# Mutating a minibinder against a DUF1934 protein

The target is a DUF1934 domain-containing protein from Pullulanibacillus.

Target sequence: MESQITVDIRLKSEMKAADMPLERTLLHTKGLLNIKDDVYYLRYQEEVEGVGSAHHTIKIKGDEALILRRGPVALRQPLKLGESLEGTYKSPVGNMQTVTHMNKCLVNWQGSKKSGYFVLGYQLSMQGQAIGQFTLTFKLREAKQ

Starting binder sequence: NVYEKMTKAAKEIAEESNNEELLRLLLAIGDLVFFTLGRENPERQFDFFEKLAKKIVEKRKKQ

Modelled complex:
């Protein structure tokens, strides 16, 4: 079964680096949710002052996910629960290898209410340098026209 | 602009090590943090990045 829904997105992004306070941010935006055979594709844009438009795609299938960013910078980060996977970060200062270890992957979508949430939690390093634990919580609801 | 401030801070922090690879790494980490955590509070984002960058440099000096 395949569907496409315009959604309001409340994204909570949390980062915990060693010996630092938890950093939390919130983004409210609209995006597009496609659902096909229990695979979820979430797409949204973010206008970044001084940089331009960043385009985000989040794909989730079971205990696997993919984070894609395109625009002034590019990220391709595969994720699998319990595993360390390599990704690529492309920026003006060069291409960097990322490595993630995903430790949380939750999907709850209530089709009758056209609302739900996704949670992705992962440890991240770049070029071998540990950065911290990231937790992305997407609260989704069908957008009113 | 916070992005410009983060770039300047990374250069200053990396300058003491005279390490071009470290500079590129700090800038890339700054970009990733900036794009991941959003821009609701630019001064807080800059403070967070600056502290993170200094901790990374301190750890690498001990290696």
């Amino acid at each position: 079964m395949e569907s496409q829904i315009t959604v309001d997105i409340r994204l909570k992004s949390e980062m915990k680096a060693a010996d630092m306070p938890l950093e939390r941010t919130l983004l409210h935006t609209k995006g597009l949710l496609n659902i096909k055979d229990d695979v979820y594709y979430l797409r949204y844009q973010e206008e970044v002052e001084g940089v331009g438009s960043a385009h985000h795609t989040i794909k989730i299938k079971g205990d696997e996910a993919l984070i894609l960013r395109r625009g002034p910078v590019a990220l391709r980060q595969p994720l699998k629960l319990g595993e360390s996977l390599e990704g690529t970060y492309k920026s003006p200062v060069g291409n960097m290898q990322t490595v993630t270890h995903m430790n949380k992957c939750l999907v709850n979508w209530q089709g009758s209410k056209k609302s739900g949430y996704f949670v992705l939690g992962y440890q991240l390093s770049m070029q071998g340098q540990a950065i911290g634990q990231f937790t992305l919580t997407f609260k989704l609801r069908e957008a009113k026209q | 602009n916070v992005y410009e401030k983060m770039t300047k801070a990374a250069k200053e922090i990396a300058e003491e090590s005279n390490n071009e690879e470290l500079l590129r790494l700090l800038l890339a980490i700054g970009d990733l943090v900036f794009f991941t955590l959003g821009r609701e509070n630019p001064e807080r984002q800059f403070d967070f990045f600056e502290k993170l960058a200094k901790k990374i440099v301190e750890k690498r000096k001990k290696q």

Every structure and outcome here is a model's prediction, not an experimental measurement.

## Valine at 29, threonine at 39, leucine at 45

Problem: How would valine in place of Ile29, threonine in place of Arg39 and leucine in place of Gln45 change the binder's predicted engagement with the target?

Solution: They strengthen it in the model. Val29, in helix 2, only grazes target Ile131, where isoleucine packs. Loop residue 39 loses its salt bridge to target Glu46, and Leu45, in helix 3, makes no lasting contact. These losses do not explain the gain, and no single mutation can be credited. This candidate becomes the parent, the best design so far and the basis for further mutations.

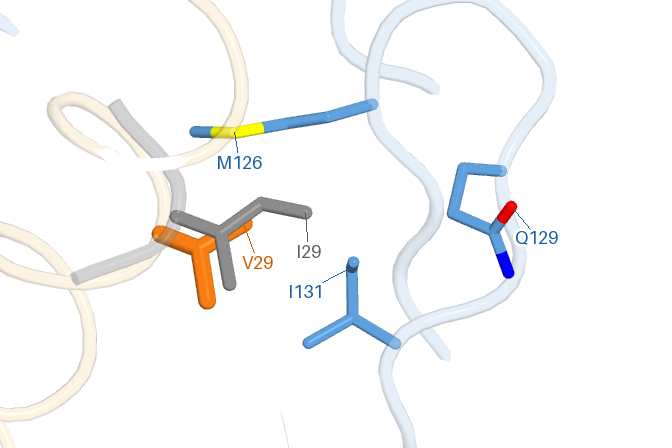
Valine in place of binder Ile29 near target Met126, Gln129 and Ile131, with the old side chain gray, the new one orange and target residues blue. Only one of the repeated predictions is pictured each time, with dashes for its possible hydrogen bonds; some don't hold up in repeat predictions, and the text doesn't count them.

## Alanine at 23, leucine at 35, lysine at 40

Problem: Would alanine in place of Leu23, leucine in place of Phe35 and lysine in place of Glu40 be expected to mature affinity?

Solution: No, predicted affinity erodes, so the parent stays. In helix 2, position 23 has no persistent target contact either way, while Leu35 keeps target Val73 but loses Val51 and Ala54. Loop residue 40 loses its hydrogen bond to the backbone of target Leu26. Either loss could matter.

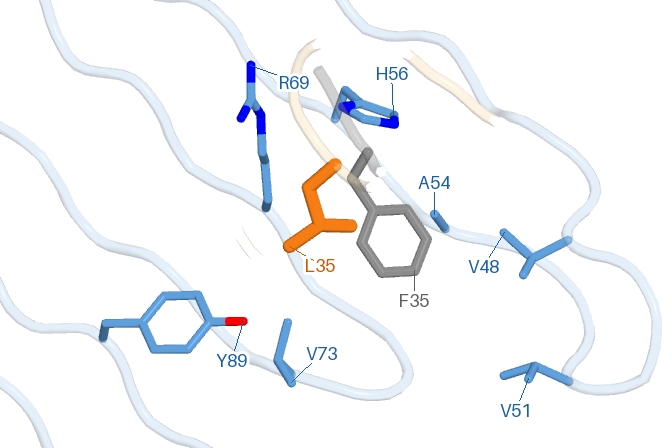
Leucine in place of binder Phe35, with target Val51, Ala54 and Val73.

## Methionine at 24, tyrosine at 35

Problem: Judge the candidate with methionine in place of Arg24 and tyrosine in place of Phe35: does predicted binding drop?

Solution: Yes, steeply, and the parent stands. Met24, in helix 2, adds target Val93 to its Met96 contact, while Tyr35 trades target Val51 for Val48. A hydroxyl may be costly in this largely nonpolar patch, though the mutations are not separated.

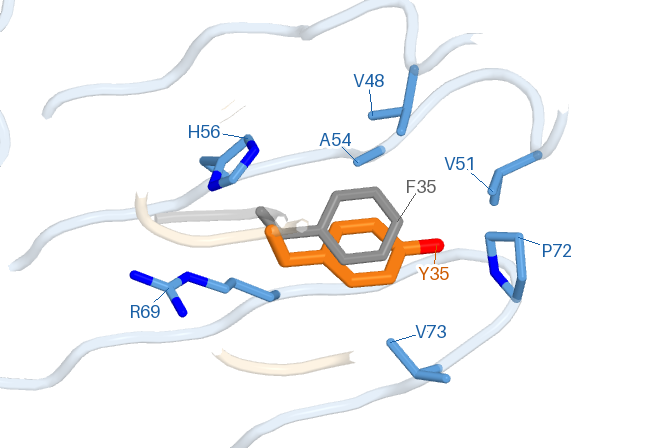
Tyrosine in place of binder Phe35, with target Val48, Val51, Ala54 and Val73.

## Isoleucine at 27

Problem: Could you say whether isoleucine in place of Leu27 is likely to hurt the interaction?

Solution: No, it is predicted to help, and it is carried forward. Both side chains pack from helix 2 against target Val93, and binder Val29 now settles against target Ile131. The different branching may seat the helix better.

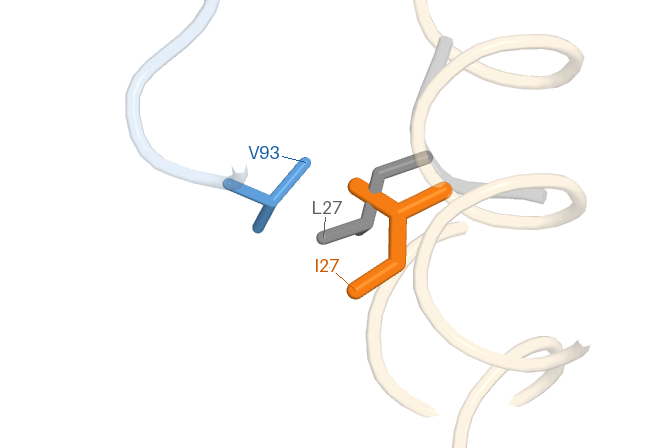
Isoleucine in place of binder Leu27, beside target Val93.

## Glutamate at 59

Problem: Any predicted binding benefit from glutamate in place of Lys59?

Solution: No benefit and no harm are predicted, so the parent is unchanged. In helix 3, lysine merely brushes target Ala18 and Gln129. Glutamate hydrogen-bonds to Gln129, but binder Lys55 loses contact with target Asp19. The changes may cancel, or a bond at the interface's edge may be worth little.

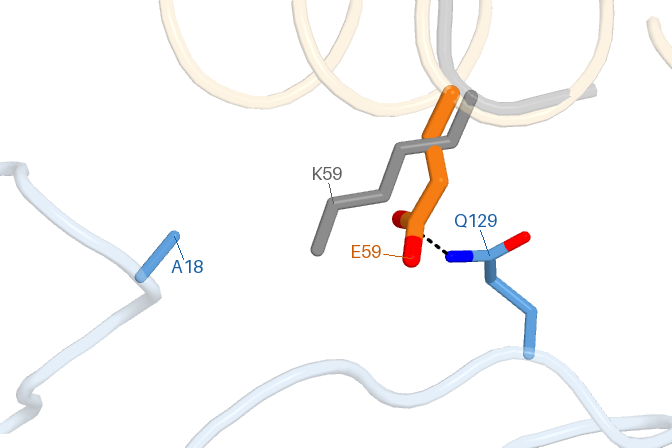
Glutamate in place of binder Lys59, near target Ala18 and Gln129.

## Isoleucine at 32

Problem: How would isoleucine in place of Leu32 change modelled engagement?

Solution: It strengthens modelled engagement, giving a new parent. This helix 2 residue keeps target Leu124 and Met126 and gives up Phe134, while binder Leu25 regains target Gln127. With size unchanged, shape probably accounts for the better fit in this hydrophobic hollow.

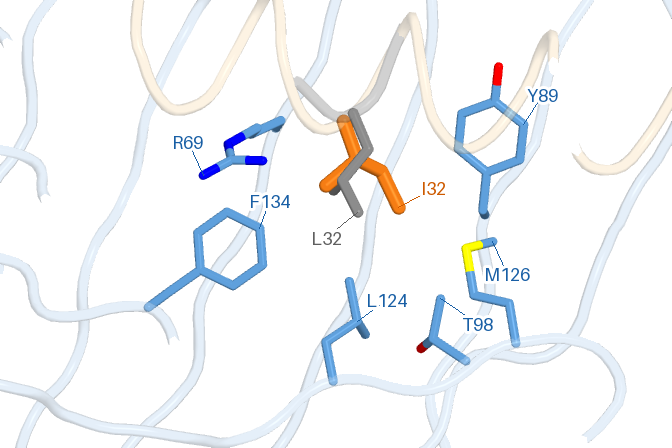
Isoleucine in place of binder Leu32, among target Leu124, Met126 and Phe134.

## Glycine at 25, histidine at 48

Problem: Would glycine in place of Leu25 and histidine in place of Phe48 count as affinity-maturing in the model?

Solution: No, predicted affinity erodes severely, and the model cannot place the binder reliably. In the retained parent, Leu25 of helix 2 rests on target Met126, Gln127 and Gln129, and Phe48 of helix 3 on target Met15, Met20 and Glu23. Glycine removes a side chain and destabilizes helices, and histidine is more polar, so either could be responsible.

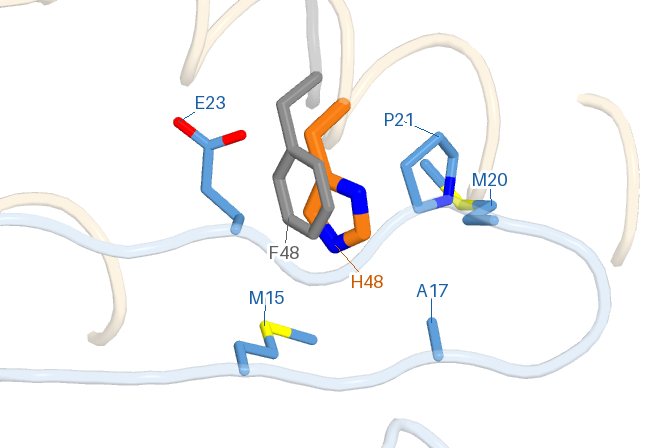
Histidine in place of binder Phe48, laid onto the parent's pose near target Met15, Met20 and Glu23.

## Leucine at 28, leucine at 44

Problem: Judge leucine in place of Ala28 together with leucine in place of Arg44: does computed binding fall?

Solution: Yes, it falls sharply, and both are discarded. Leu28, in helix 2, trades target Met126 for Val93, and binder Asp31 loses its hydrogen bond to target Tyr89, suggesting that the extra bulk displaces the helix. Leu44, in helix 3, cannot keep arginine's salt bridge to target Glu23.

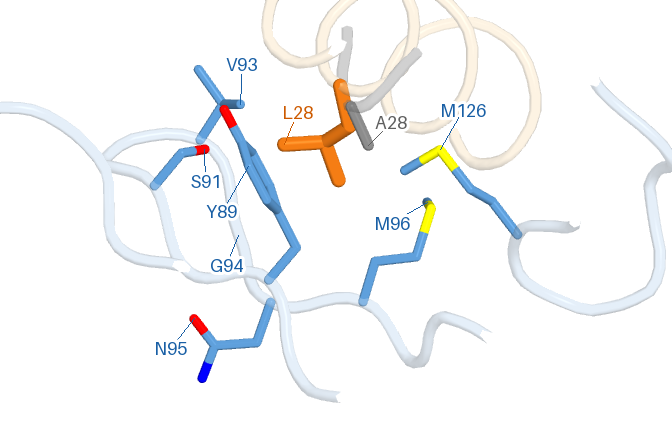
Leucine in place of binder Ala28, with target Tyr89, Val93, Met96 and Met126.

## Serine at 1, valine at 36

Problem: Are serine in place of Asn1 and valine in place of Thr36 likely to hurt the interaction?

Solution: Yes, they are predicted to hurt it badly, so the parent stays. The terminal residue only skims target Glu49 and Gly50 either way. Thr36, in helix 2, hydrogen-bonds to target Arg69, makes a backbone hydrogen bond with Ser13 and packs against Phe134. Valine, similar in shape but lacking the hydroxyl, loses these contacts and is the likelier cause.

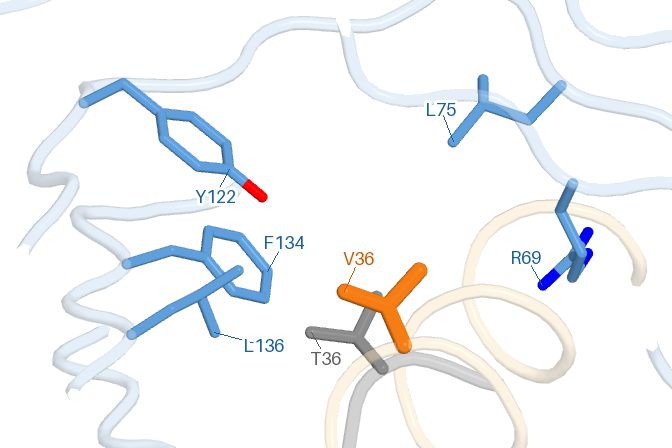
Valine in place of binder Thr36, near target Arg69, Tyr122, Phe134 and Leu136.

## Lysine at 40

Problem: Any predicted benefit from lysine in place of Glu40 alone?

Solution: None. It is a predicted liability and is set aside. Glutamate accepts a hydrogen bond from the backbone of target Leu26 and packs against that residue, whereas lysine hardly reaches it. This mutation may therefore explain the earlier setback that included Leu35.

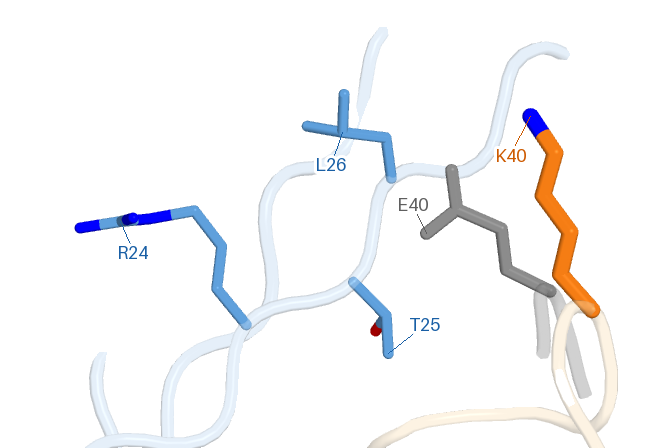
Lysine in place of binder Glu40, beside target Arg24, Thr25 and Leu26.

## Leucine at 35, glutamate at 51

Problem: How would leucine in place of Phe35 and glutamate in place of Lys51 change predicted engagement?

Solution: They strengthen it in the model, and both enter the parent. Residue 35 shifts from target Ala54, Pro72 and Val73 to His56 and Arg69, while binder Tyr3 takes up Pro72. Glu51, in helix 3, packs against target Met20, which lysine only grazes. Credit cannot be divided, but position 35 evidently need not be aromatic.

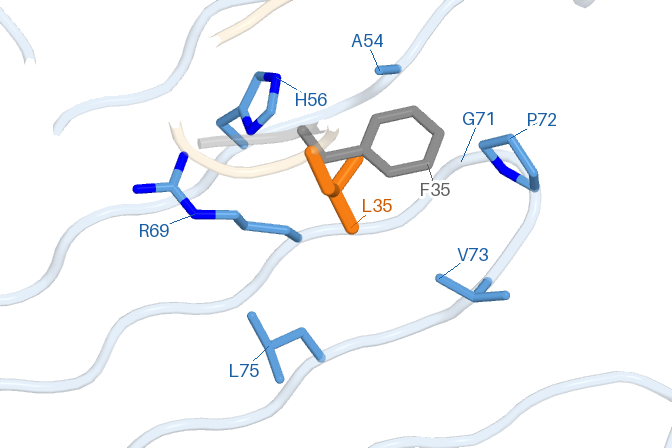
Leucine in place of binder Phe35, with target Ala54, His56, Arg69, Pro72 and Val73.

## Methionine at 31

Problem: Would methionine in place of Asp31 be expected to mature affinity?

Solution: No, predicted affinity erodes, and aspartate stays. From helix 2, Asp31 packs against target Val73 and Tyr89 and hydrogen-bonds to the tyrosine. Methionine keeps Val73 and reaches Pro92 but loses Tyr89. The new packing apparently cannot repay the lost polar contact.

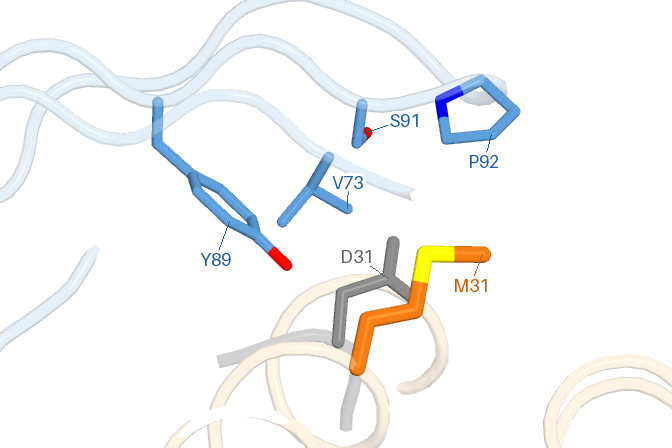
Methionine in place of binder Asp31, with target Val73, Tyr89 and Pro92.

## Leucine at 24, aspartate at 40

Problem: Judge leucine in place of Arg24 with aspartate in place of Glu40: does modelled binding drop?

Solution: Yes, it drops, leaving the parent in place. Leu24 packs against target Val93, Gly94 and Met96, but binder Ala28 loses Met96 and binder Ile32 loses target Tyr89. Asp40 keeps glutamate's charge yet loses its contact, now with target Leu27, so reach may matter.

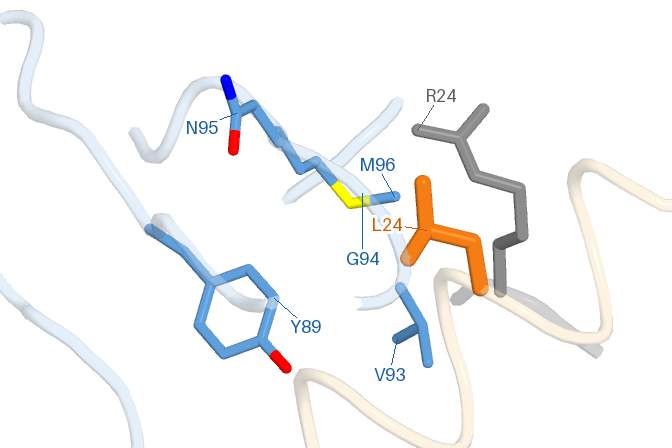
Leucine in place of binder Arg24, near target Val93, Gly94 and Met96.

## Phenylalanine at 32

Problem: Could you tell whether phenylalanine in place of Ile32 is likely to hurt the interaction?

Solution: Yes, the predicted harm is large, and isoleucine stays. The ring keeps target Leu75, Tyr89, Leu124 and Met126 and adds Phe134. However, binder Asn1, Tyr3 and Leu35 lose target Val51, Pro72 and Arg69, respectively. The ring probably overfills the hollow and shifts the binder.

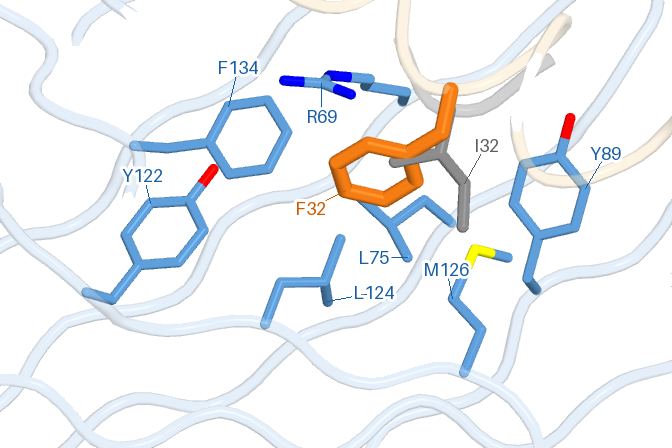
Phenylalanine in place of binder Ile32, among target Leu75, Tyr89, Leu124, Met126 and Phe134.

## Serine at 40, serine at 52

Problem: Any computed benefit from serine in place of Glu40 and serine in place of Leu52?

Solution: None. The pair is a severe predicted liability, with no dependable bound arrangement, and the parent is kept. Serine is probably too short to replace Glu40 against target Leu27, and too small and polar to replace Leu52, in helix 3, against target Met20.

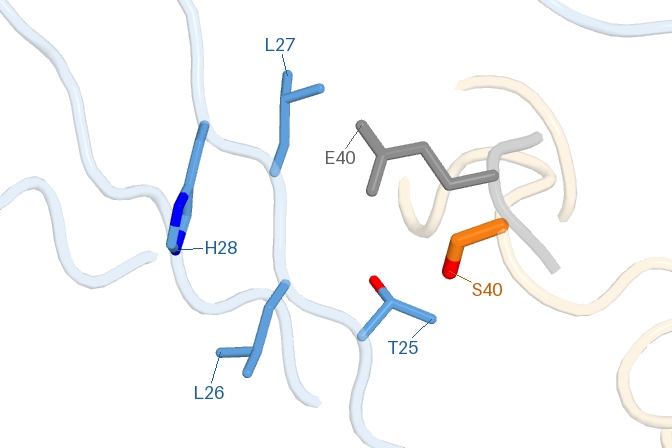
Serine in place of binder Glu40, near target Leu26 and Leu27.

## Tyrosine at 1, tyrosine at 29, leucine at 36

Problem: How would tyrosine in place of Asn1, tyrosine in place of Val29 and leucine in place of Thr36 change predicted engagement?

Solution: They weaken it greatly in the model, which finds no convincing placement, so none is kept. In the parent, Asn1 contacts target Gly50 and Val51, Val29 meets target Ile131, and Thr36 meets target Arg69 and Phe134. Each replacement is bulkier, so crowding is plausible, but no culprit is isolated.

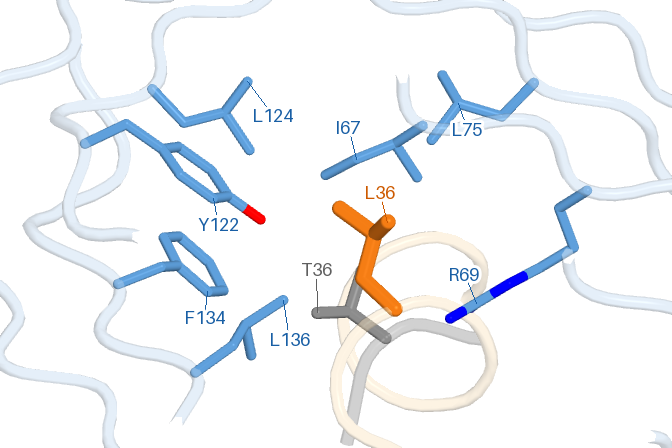
Leucine in place of binder Thr36, near target Arg69, Leu75 and Phe134.

## What this target wants

The best design carries Ile27, Val29, Ile32, Leu35, Thr39, Leu45 and Glu51. Its predicted binding is far better than the starting binder's, and its interface is modelled with confidence.

Final binder sequence: NVYEKMTKAAKEIAEESNNEELLRLLIAVGDIVFLTLGTENPERLFDFFEELAKKIVEKRKKQ

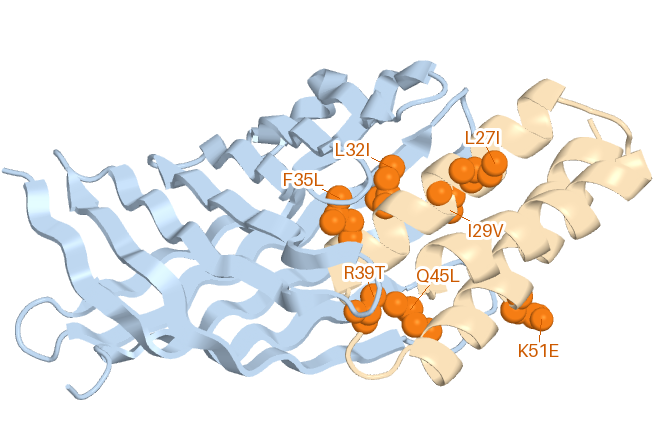
The final complex, with the target pale blue, the binder pale orange and side chains that differ from the start as orange spheres.

The predictions favor modestly sized hydrophobic side chains along binder helix 2. Single mutations support isoleucine at 27 and at 32, the latter against target Leu75, Tyr89, Leu124 and Met126. Evidence from combined mutations favors Leu25 against target Met126, a small Ala28 against Tyr89 and Met96, Val29 against Ile131, and Leu35 against His56 and Arg69. On helix 3, it favors keeping Phe48 and Leu52 over target Met20.

Among polar binder residues, single mutations support Asp31, bonded to target Tyr89, and Glu40, beside target Leu26 and Leu27. Less directly, the predictions favor Thr36 near target Arg69 and Arg44 paired with target Glu23. Thr39 hydrogen-bonds to target Glu46 in the final model.

The predictions argue against phenylalanine at 32, methionine at 31 and lysine at 40, and more tentatively against bulk at 28, tyrosine at 35 and nonpolar replacements at 24 or 36. An added contact is not enough when it comes at the expense of others.